Client: The target is a transglycosylase SLT domain-containing protein from Aeromonas.

Target sequence: MKVSFAAILLFMAFQLQAKNYIQIPPEFFKVSGEKNVPADLLFAITLAESKLKTNKGRVLPWPWTVNHRGTPLRFSTRKEMYDYCQGLVNKGDRLFDVGFAQVNWRWHSERFESLWDATEPLTNLRGAASYLRERYDVTGNWWVAVGEYHNPGDINLARNYSNTVRKIWHGISADLEPKKGN

Starting binder: MSNIILFEVAPGEGVFEVEVDGKYVFVYLNRDDGSLMLILFNYNDDDGDVTNESIKEKAEEAKEAVKKYLAEQ

Co-folded model of the target and the binder:
Amino acid sequence: MKVSFAAILLFMAFQLQAKNYIQIPPEFFKVSGEKNVPADLLFAITLAESKLKTNKGRVLPWPWTVNHRGTPLRFSTRKEMYDYCQGLVNKGDRLFDVGFAQVNWRWHSERFESLWDATEPLTNLRGAASYLRERYDVTGNWWVAVGEYHNPGDINLARNYSNTVRKIWHGISADLEPKKGN
Amino acid sequence: MSNIILFEVAPGEGVFEVEVDGKYVFVYLNRDDGSLMLILFNYNDDDGDVTNESIKEKAEEAKEAVKKYLAEQ
Repeated sequence: MKVSFAAILLFMAFQLQAKNYIQIPPEFFKVSGEKNVPADLLFAITLAESKLKTNKGRVLPWPWTVNHRGTPLRFSTRKEMYDYCQGLVNKGDRLFDVGFAQVNWRWHSERFESLWDATEPLTNLRGAASYLRERYDVTGNWWVAVGEYHNPGDINLARNYSNTVRKIWHGISADLEPKKGN
Repeated sequence: MSNIILFEVAPGEGVFEVEVDGKYVFVYLNRDDGSLMLILFNYNDDDGDVTNESIKEKAEEAKEAVKKYLAEQ
């Protein structure tokens, strides 16, 4: 059997696209309505920021996620994550991204009543959505706003992040058409 | 009746994988107030017509399964 290299690549690409259905959870539509941001964009950001691959090969946003000065950390529990972050704060270090949407504590702590509240996935998402909306209000462009959400100070890093989120977003947007079904 | 299988992903953490008629739903339990949040709903194209309403139904069934599991603990 003679299978061209191009035919193999096309077959693999088609199978990956056909199998990759990711549904936006209802809670994202709730926060989307509260904060006036697109639900699909908000969900794509959480996948980009906190994804974890399970033993079954599923990818989900993992709520107990930290990035401390470029070092990615995953915790088994909310309390373990909180204790780690609170320990940093006690030492005067606030430069970490925390939780479901990787909200930076140094710059966004005032959005939350406490660090403990910021570790709660829905509360974390609300803070992230508020910040994303603020970036859109300034820039007038959702993809520029997404880049600034991650890195407002470096256009190349912001663009790279936005491109990463856009790839994830395409997978979400291809899964369902809002007016089809039932 | 839906076929429901429930597994706590991290012991004591309140993150649950719930399989409802072969569809996987990940649910978070906020232990501060007892509320439940859906964090992922996985679907494959074998399911035929998928709608926002059918997703809501499976999400609510998954949340109810978690509530029942917790009441039995």

Consultant: Every structure and binding outcome here is computed, and none is measured.

Client: The first trial swaps binder Asp45 to Ala, in a loop resting against target Tyr21. Does the variant lose affinity?

Consultant: No, predicted affinity is preserved. Alanine still meets Tyr21, so the contact seems not to need a charge. The starting design remains the reference, the best so far.

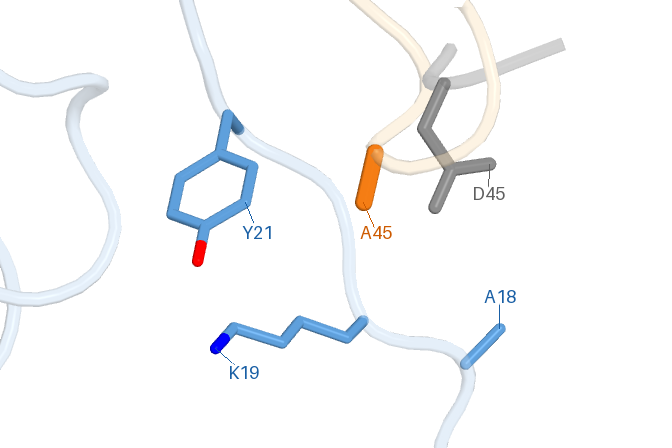
Binder Asp45 to Ala near target Tyr21, with the old side chain gray, the new one orange and target residues blue. In every panel, a dashed line is a polar contact in that particular model; only those that persist from model to model count as bonds in the text.

Client: Binder Met37, on strand 4, touches target Glu27, Phe100, Pro121 and Leu122. Does Met37 to Ile make the association less stable?

Consultant: Yes, the modelled association is less stable, with no reliable bound arrangement. Isoleucine may fit this patch less easily than flexible methionine, but that is only a guess.

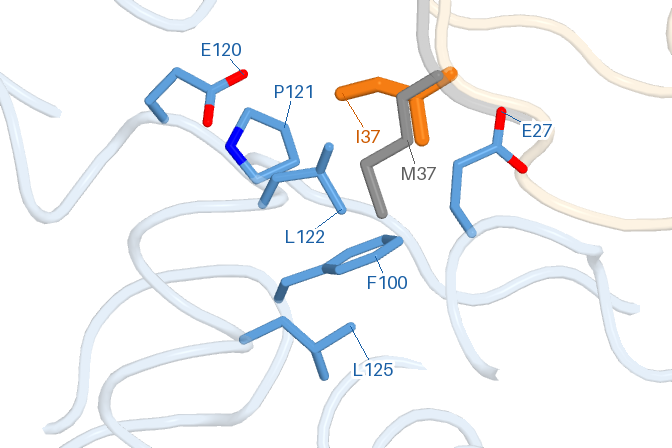
Binder Met37 to Ile among target Glu27, Phe100, Pro121 and Leu122.

Client: On that strand, Leu38 contacts target Pro25, Pro26 and Glu27, while Phe41 lies against target Gln23, their backbones hydrogen-bonded. What's the verdict on Leu38 to Lys with Phe41 to Glu?

Consultant: Unfavorable: weaker predicted binding, and the binder's placement is uncertain. Replacing hydrophobic side chains with charges probably costs packing, though neither swap can be singled out.

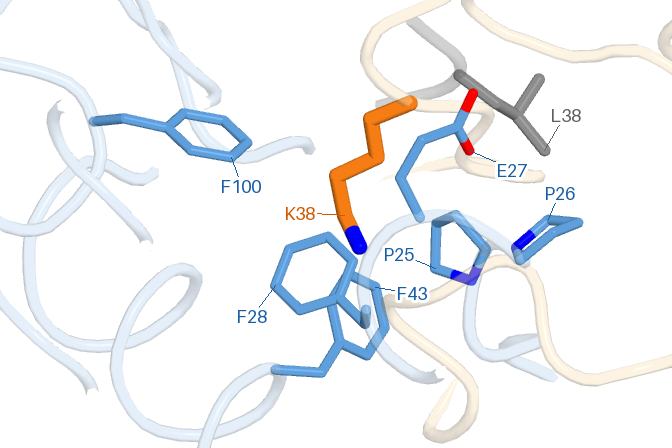
Binder Leu38 to Lys, overlaid on the reference pose near target Pro25, Pro26 and Glu27.

Client: Binder loop residue Glu13 hydrogen-bonds to target Trp64 and Arg78 and touches Ser76 and Thr77. Binder Tyr43, on strand 4, meets target Gln23. Does Glu13 to Leu with Tyr43 to Ser weaken or strengthen binding?

Consultant: It weakens predicted binding, and no dependable complex emerges. Losing the glutamate's hydrogen bonds or the aromatic ring could be responsible.

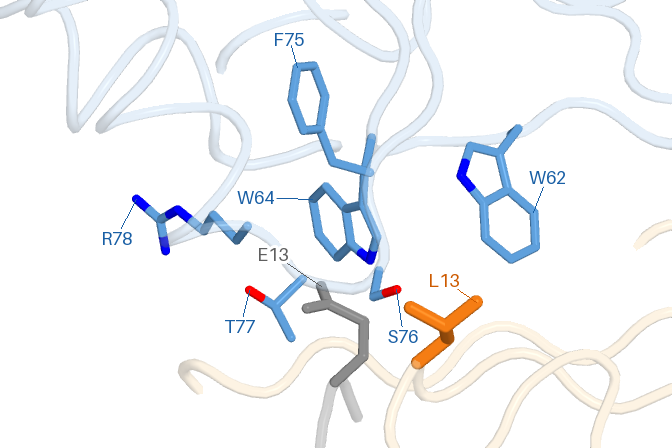
Binder Glu13 to Leu beside target Trp64, Ser76, Thr77 and Arg78.

Client: Binder loop residue Ala10 only grazes target Ser76. Is affinity lost with Ala10 to Leu plus Tyr43 to Gln, which again removes the ring beside target Gln23?

Consultant: Yes, predicted affinity falls, and the docking is unreliable. This trial and the previous one both remove Tyr43, suggesting the ring matters, but neither isolates it.

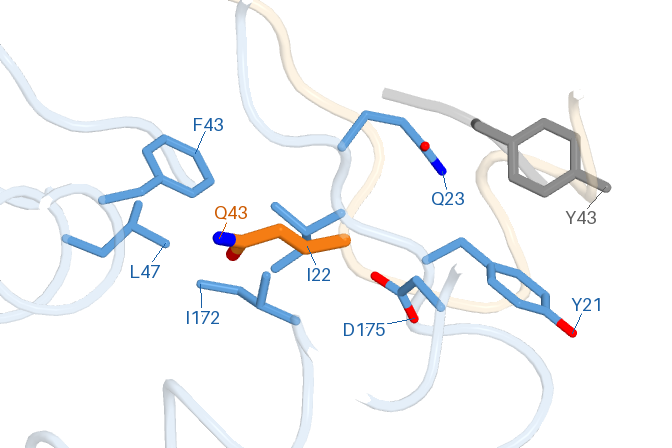
Binder Tyr43 to Gln, overlaid on the reference pose near target Tyr21, Ile22 and Gln23.

Client: Binder Val27, on strand 3, has no consistent target contact, and Asp45 touches target Tyr21. Does Val27 to His with Asp45 to Asn destabilize the association?

Consultant: No, the modelled association becomes far more stable, and this is the new reference. His27 reaches target Leu60, and Asn45 keeps Tyr21. Binder Val25 gains target Arg58 and binder Leu29 gains target Pro63 and Pro121, while binder Tyr24 and Phe26 lose packing. Strand 3 may sit better this way, although the swaps share the credit.

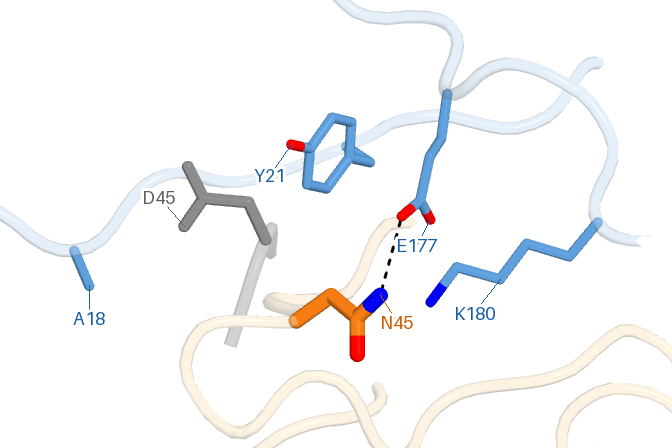
Binder Asp45 to Asn near target Ala18, Tyr21 and Glu177.

Client: On strand 4, Met37 now touches target Glu27, Phe100 and Leu122, and Leu40 touches target Leu60. What's the verdict on Met37 to Tyr with Leu40 to Arg?

Consultant: Unfavorable: much weaker predicted binding, without a trustworthy bound structure. A bulky ring could crowd one patch, or a charge could be costly against hydrophobic Leu60.

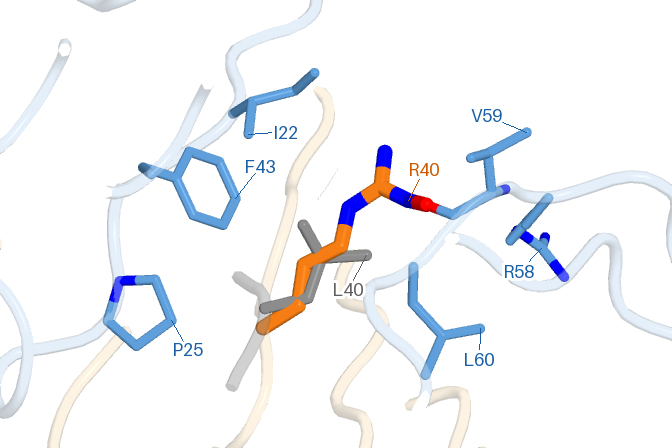
Binder Leu40 to Arg among target Ile22, Phe43, Arg58 and Leu60.

Client: Binder Phe41 has both packing and a backbone hydrogen bond with target Gln23. Does Phe41 to Ile alone weaken or strengthen binding?

Consultant: It greatly strengthens predicted binding and becomes the reference. Both Gln23 interactions persist, and binder Asn42 loses a hydrogen bond to target Arg58, so contacts don't explain the gain. Isoleucine favors strands and may steady the backbone pairing.

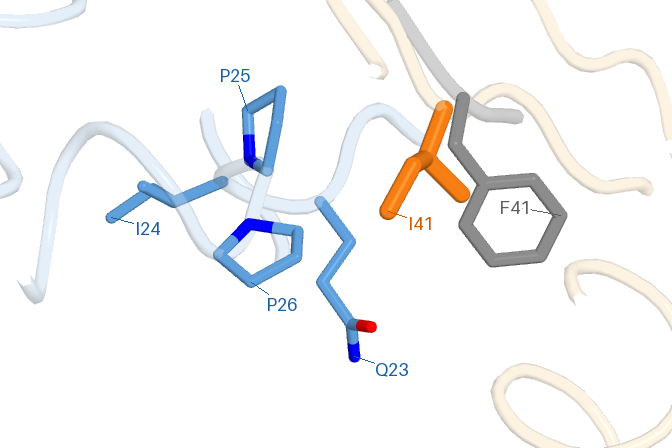
Binder Phe41 to Ile beside target Gln23, Ile24 and Pro25.

Client: Binder Arg31, on strand 3, forms a salt bridge with target Glu120 and touches Leu122. Binder Ile41 pairs with target Gln23. Does Arg31 to Met with Ile41 to Trp lose affinity?

Consultant: Yes, predicted affinity drops sharply. Met31 lies against target Pro121 and Leu122 but cannot form the salt bridge, while Trp41 keeps the Gln23 interactions. The missing charge pair, the return of a large ring at 41, or both may be to blame.

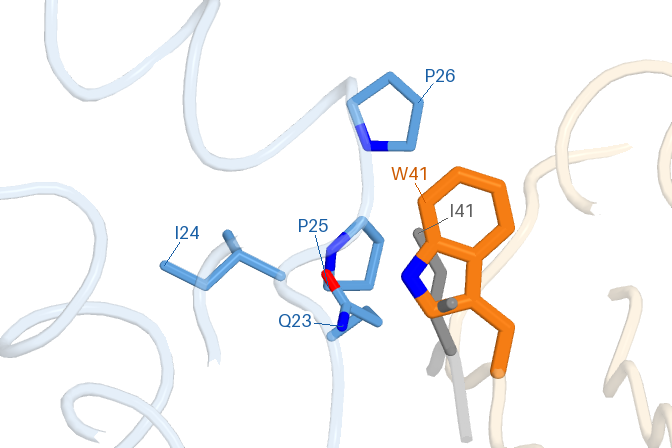
Binder Ile41 to Trp beside target Gln23, Pro25 and Pro26.

Client: Binder Val9, in a loop, rests on target Trp62, and Ile39, on strand 4, on target Phe100. Does Val9 to Glu with Ile39 to Lys make the association less stable?

Consultant: Yes, far less stable in the predictions. Glu9 loses Trp62. Lys39 keeps Phe100 and hydrogen-bonds to the backbone of target Pro61, but binder Glu17 loses its salt bridge to target Arg58. These aromatic surfaces probably prefer nonpolar partners, which shed water more easily than charges do.

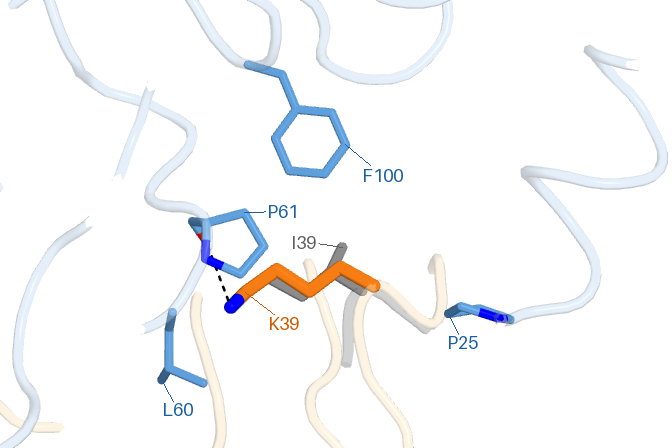
Binder Ile39 to Lys near target Leu60, Pro61 and Phe100.

Client: Binder Glu13 now touches target Ser76 and Thr77. What's the verdict on Glu13 to Leu by itself?

Consultant: Indifferent: no real change in predicted binding, so the reference stays. Leucine meets target Trp62 instead, perhaps an even trade. That casts more suspicion on Tyr43 to Ser in the earlier pair, though the reference has changed since.

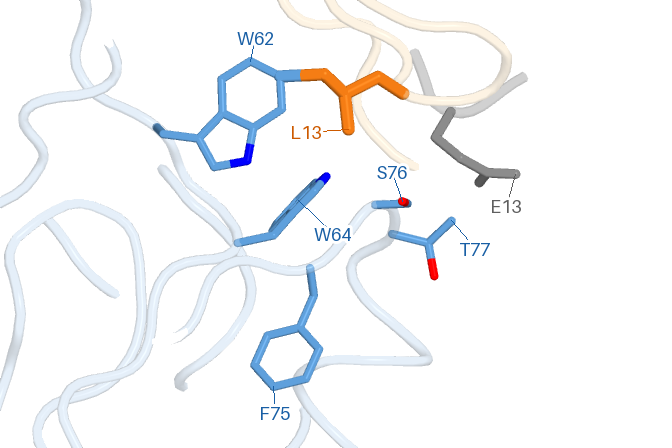
Binder Glu13 to Leu near target Trp62, Ser76 and Thr77.

Client: Binder Asn42, on strand 4, brushes target Tyr21 and Ile22, and binder Asn45 brushes Tyr21. Does Asn42 to Gln with Asn45 to Ala weaken or strengthen binding?

Consultant: Neither; predicted binding is steady, and the swaps are not kept. Gln42 remains in light contact and Ala45 settles against Tyr21, suggesting that these positions tolerate modest, uncharged changes.

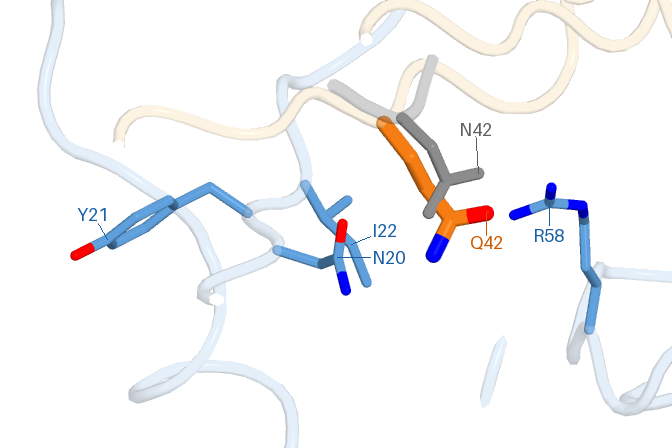
Binder Asn42 to Gln near target Tyr21, Ile22 and Arg58.

Client: With binder Glu13 against target Ser76 and Thr77, and binder Met37 against target Glu27, Phe100 and Leu122, does Glu13 to Ser with Met37 to Val lose affinity?

Consultant: No, it gains predicted affinity and becomes the reference. Ser13 touches target Trp62, and its backbone hydrogen-bonds to Trp64. Val37 keeps Glu27 and Leu122 but gives up Phe100. Small serine may let the loop settle, and valine may fit where the larger isoleucine did not, but their contributions aren't separated.

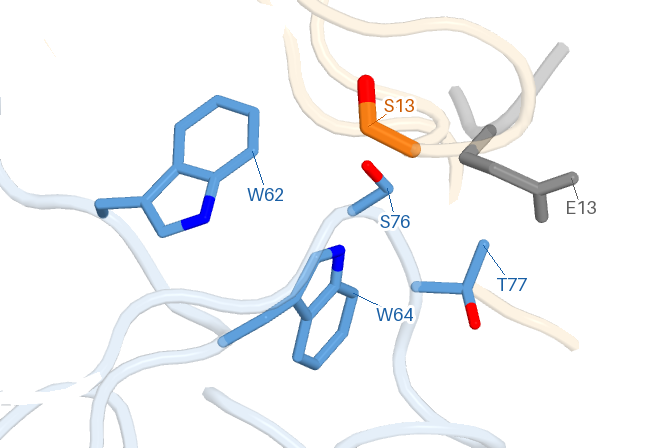
Binder Glu13 to Ser beside target Trp62 and Trp64.

Client: Binder Arg31 still bridges to target Glu120 and touches Leu122, and binder Leu38 covers target Pro25. Does Arg31 to His with Leu38 to Val destabilize the association?

Consultant: Yes, the computed association is less stable. His31 meets Glu120 with a hydrogen bond in place of the salt bridge, and Val38 only skims target Pro25 and Pro26. Either shorter side chain may lack the necessary reach.

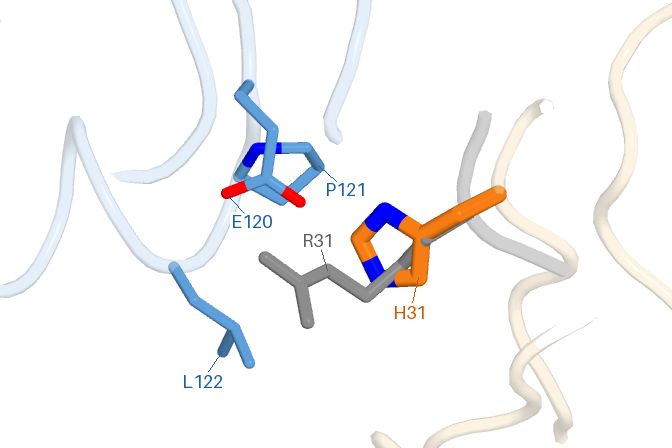
Binder Arg31 to His near target Glu120, Pro121 and Leu122.

Client: Binder Ile39 contacts target Phe100, while binder Lys58, in the helix, has no lasting target contact. What's the verdict on Ile39 to Leu with Lys58 to Tyr?

Consultant: Indifferent: predicted binding is about the same, and the reference holds. Leu39 keeps Phe100 and adds target Pro63, while Tyr58 stays unengaged. A similar hydrophobic side chain seems to serve equally at 39.

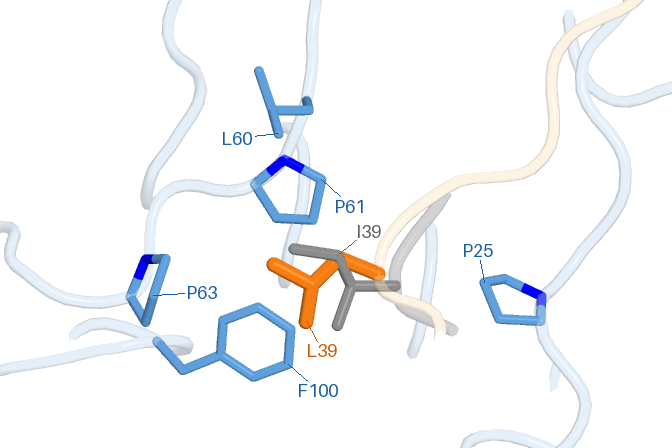
Binder Ile39 to Leu near target Pro63 and Phe100.

Client: Binder Ser13 engages target Trp62 and Trp64, and binder Asn42 lightly contacts target Tyr21 and Ile22. Does Ser13 to Glu with Asn42 to Glu weaken or strengthen binding?

Consultant: It weakens predicted binding, even though Glu42 gains a hydrogen bond to target Asn20 and a salt bridge to Arg58. Glu13 touches target Trp62 and Ser76 but loses the backbone bond to Trp64. That loss may outweigh the gains, though Glu42 could carry its own cost.

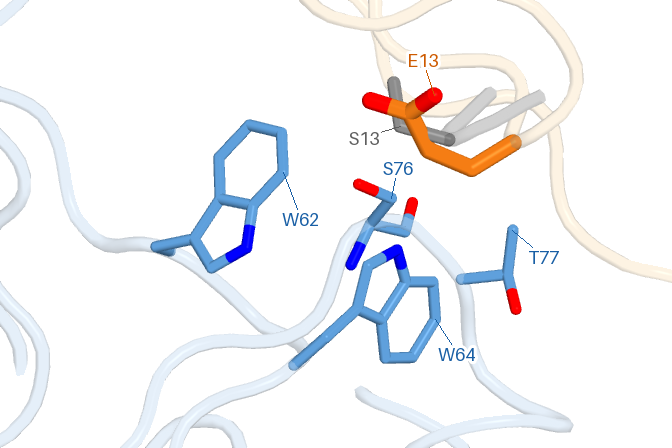
Binder Ser13 to Glu beside target Trp62, Trp64 and Ser76.

Client: Ile55, in the binder's helix, just reaches target Gln23 and Leu176. Does Ile55 to Asn lose affinity?

Consultant: No, predicted affinity is preserved, and the reference is unchanged. Asn55 hydrogen-bonds to Gln23, which may merely replace a bond to water.

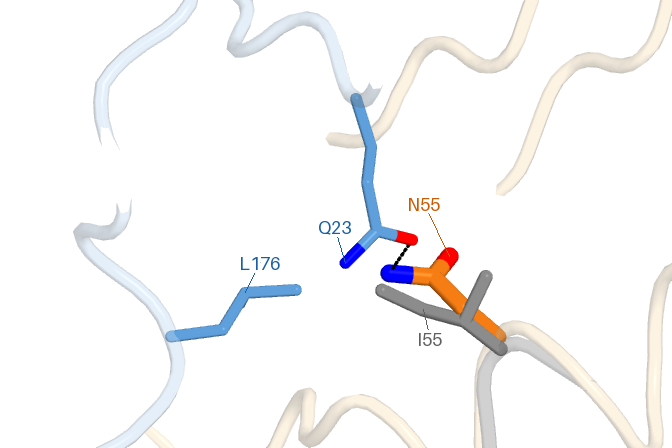
Binder Ile55 to Asn near target Gln23 and Leu176.

Client: Binder Val15, on strand 2, sits against target Trp62 and Pro63. Binder Asn44, on strand 4, grazes target Ala18, Lys19 and Asn20. Does Val15 to Ile with Asn44 to Ile make the association less stable?

Consultant: No, modelled stability is about the same, and neither swap is kept. Ile15 has the same partners and Ile44 leans on Ala18, so the extra hydrophobic surface apparently adds little.

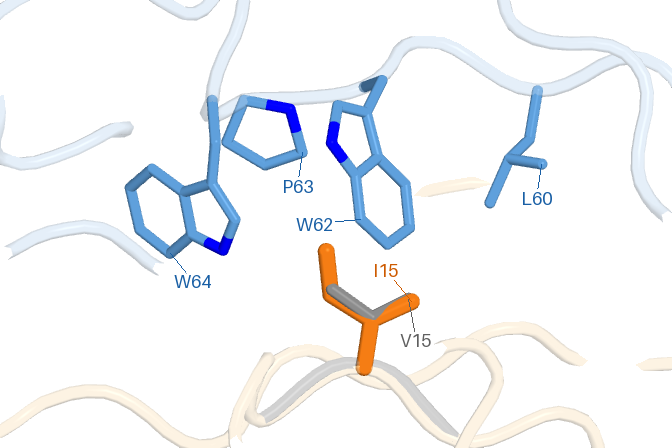
Binder Val15 to Ile near target Trp62, Pro63 and Trp64.

Client: Which design comes out best overall?

Consultant: The one carrying Glu13 to Ser, Val27 to His, Met37 to Val, Phe41 to Ile and Asp45 to Asn. It is predicted to bind far better than the start, with a confidently modelled interface.

Final binder: MSNIILFEVAPGSGVFEVEVDGKYVFHYLNRDDGSLVLILINYNNDDGDVTNESIKEKAEEAKEAVKKYLAEQ

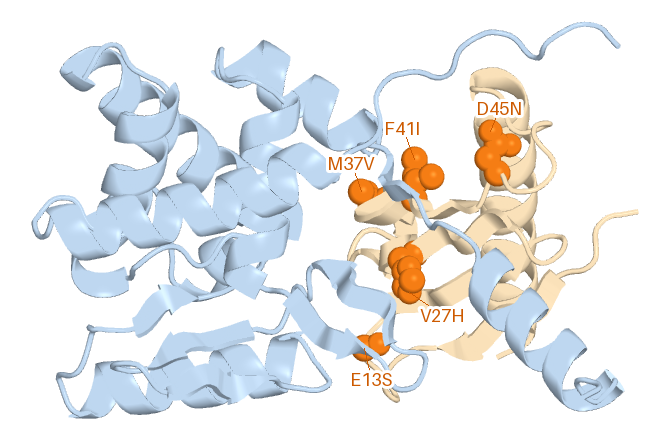
The final complex, with the target pale blue, the binder pale orange and side chains that differ from the start as orange spheres.

Client: What does this target want from a binder?

Consultant: The predictions favor a largely hydrophobic strand 4 whose backbone pairs with target Gln23 and Tyr21 through Ile41 and Tyr43. Isoleucine over phenylalanine at 41 is the one gain traced to a single swap. Alongside it, they favor Leu38 on target Pro25, isoleucine or leucine at 39 on target Phe100, and Leu40 on target Phe43 and Leu60. Position 37 appears selective, accommodating methionine or valine.

Elsewhere they favor Val9 and valine or isoleucine at 15 against target Trp62, a small Ser13 bonding through its backbone to target Trp64, His27 on target Leu60, and Arg31 paired with target Glu120. Binder Glu17 and Glu19 complement target Arg58, and binder Asp32 complements target Arg78, though no swap tests those three.

They disfavor charges at binder positions 9 and 38 to 41, large rings at 37 or 41, isoleucine at 37, and shortening or replacing Arg31, Leu38 or Tyr43. Most of those warnings rest on paired swaps, so they are less certain for any one position.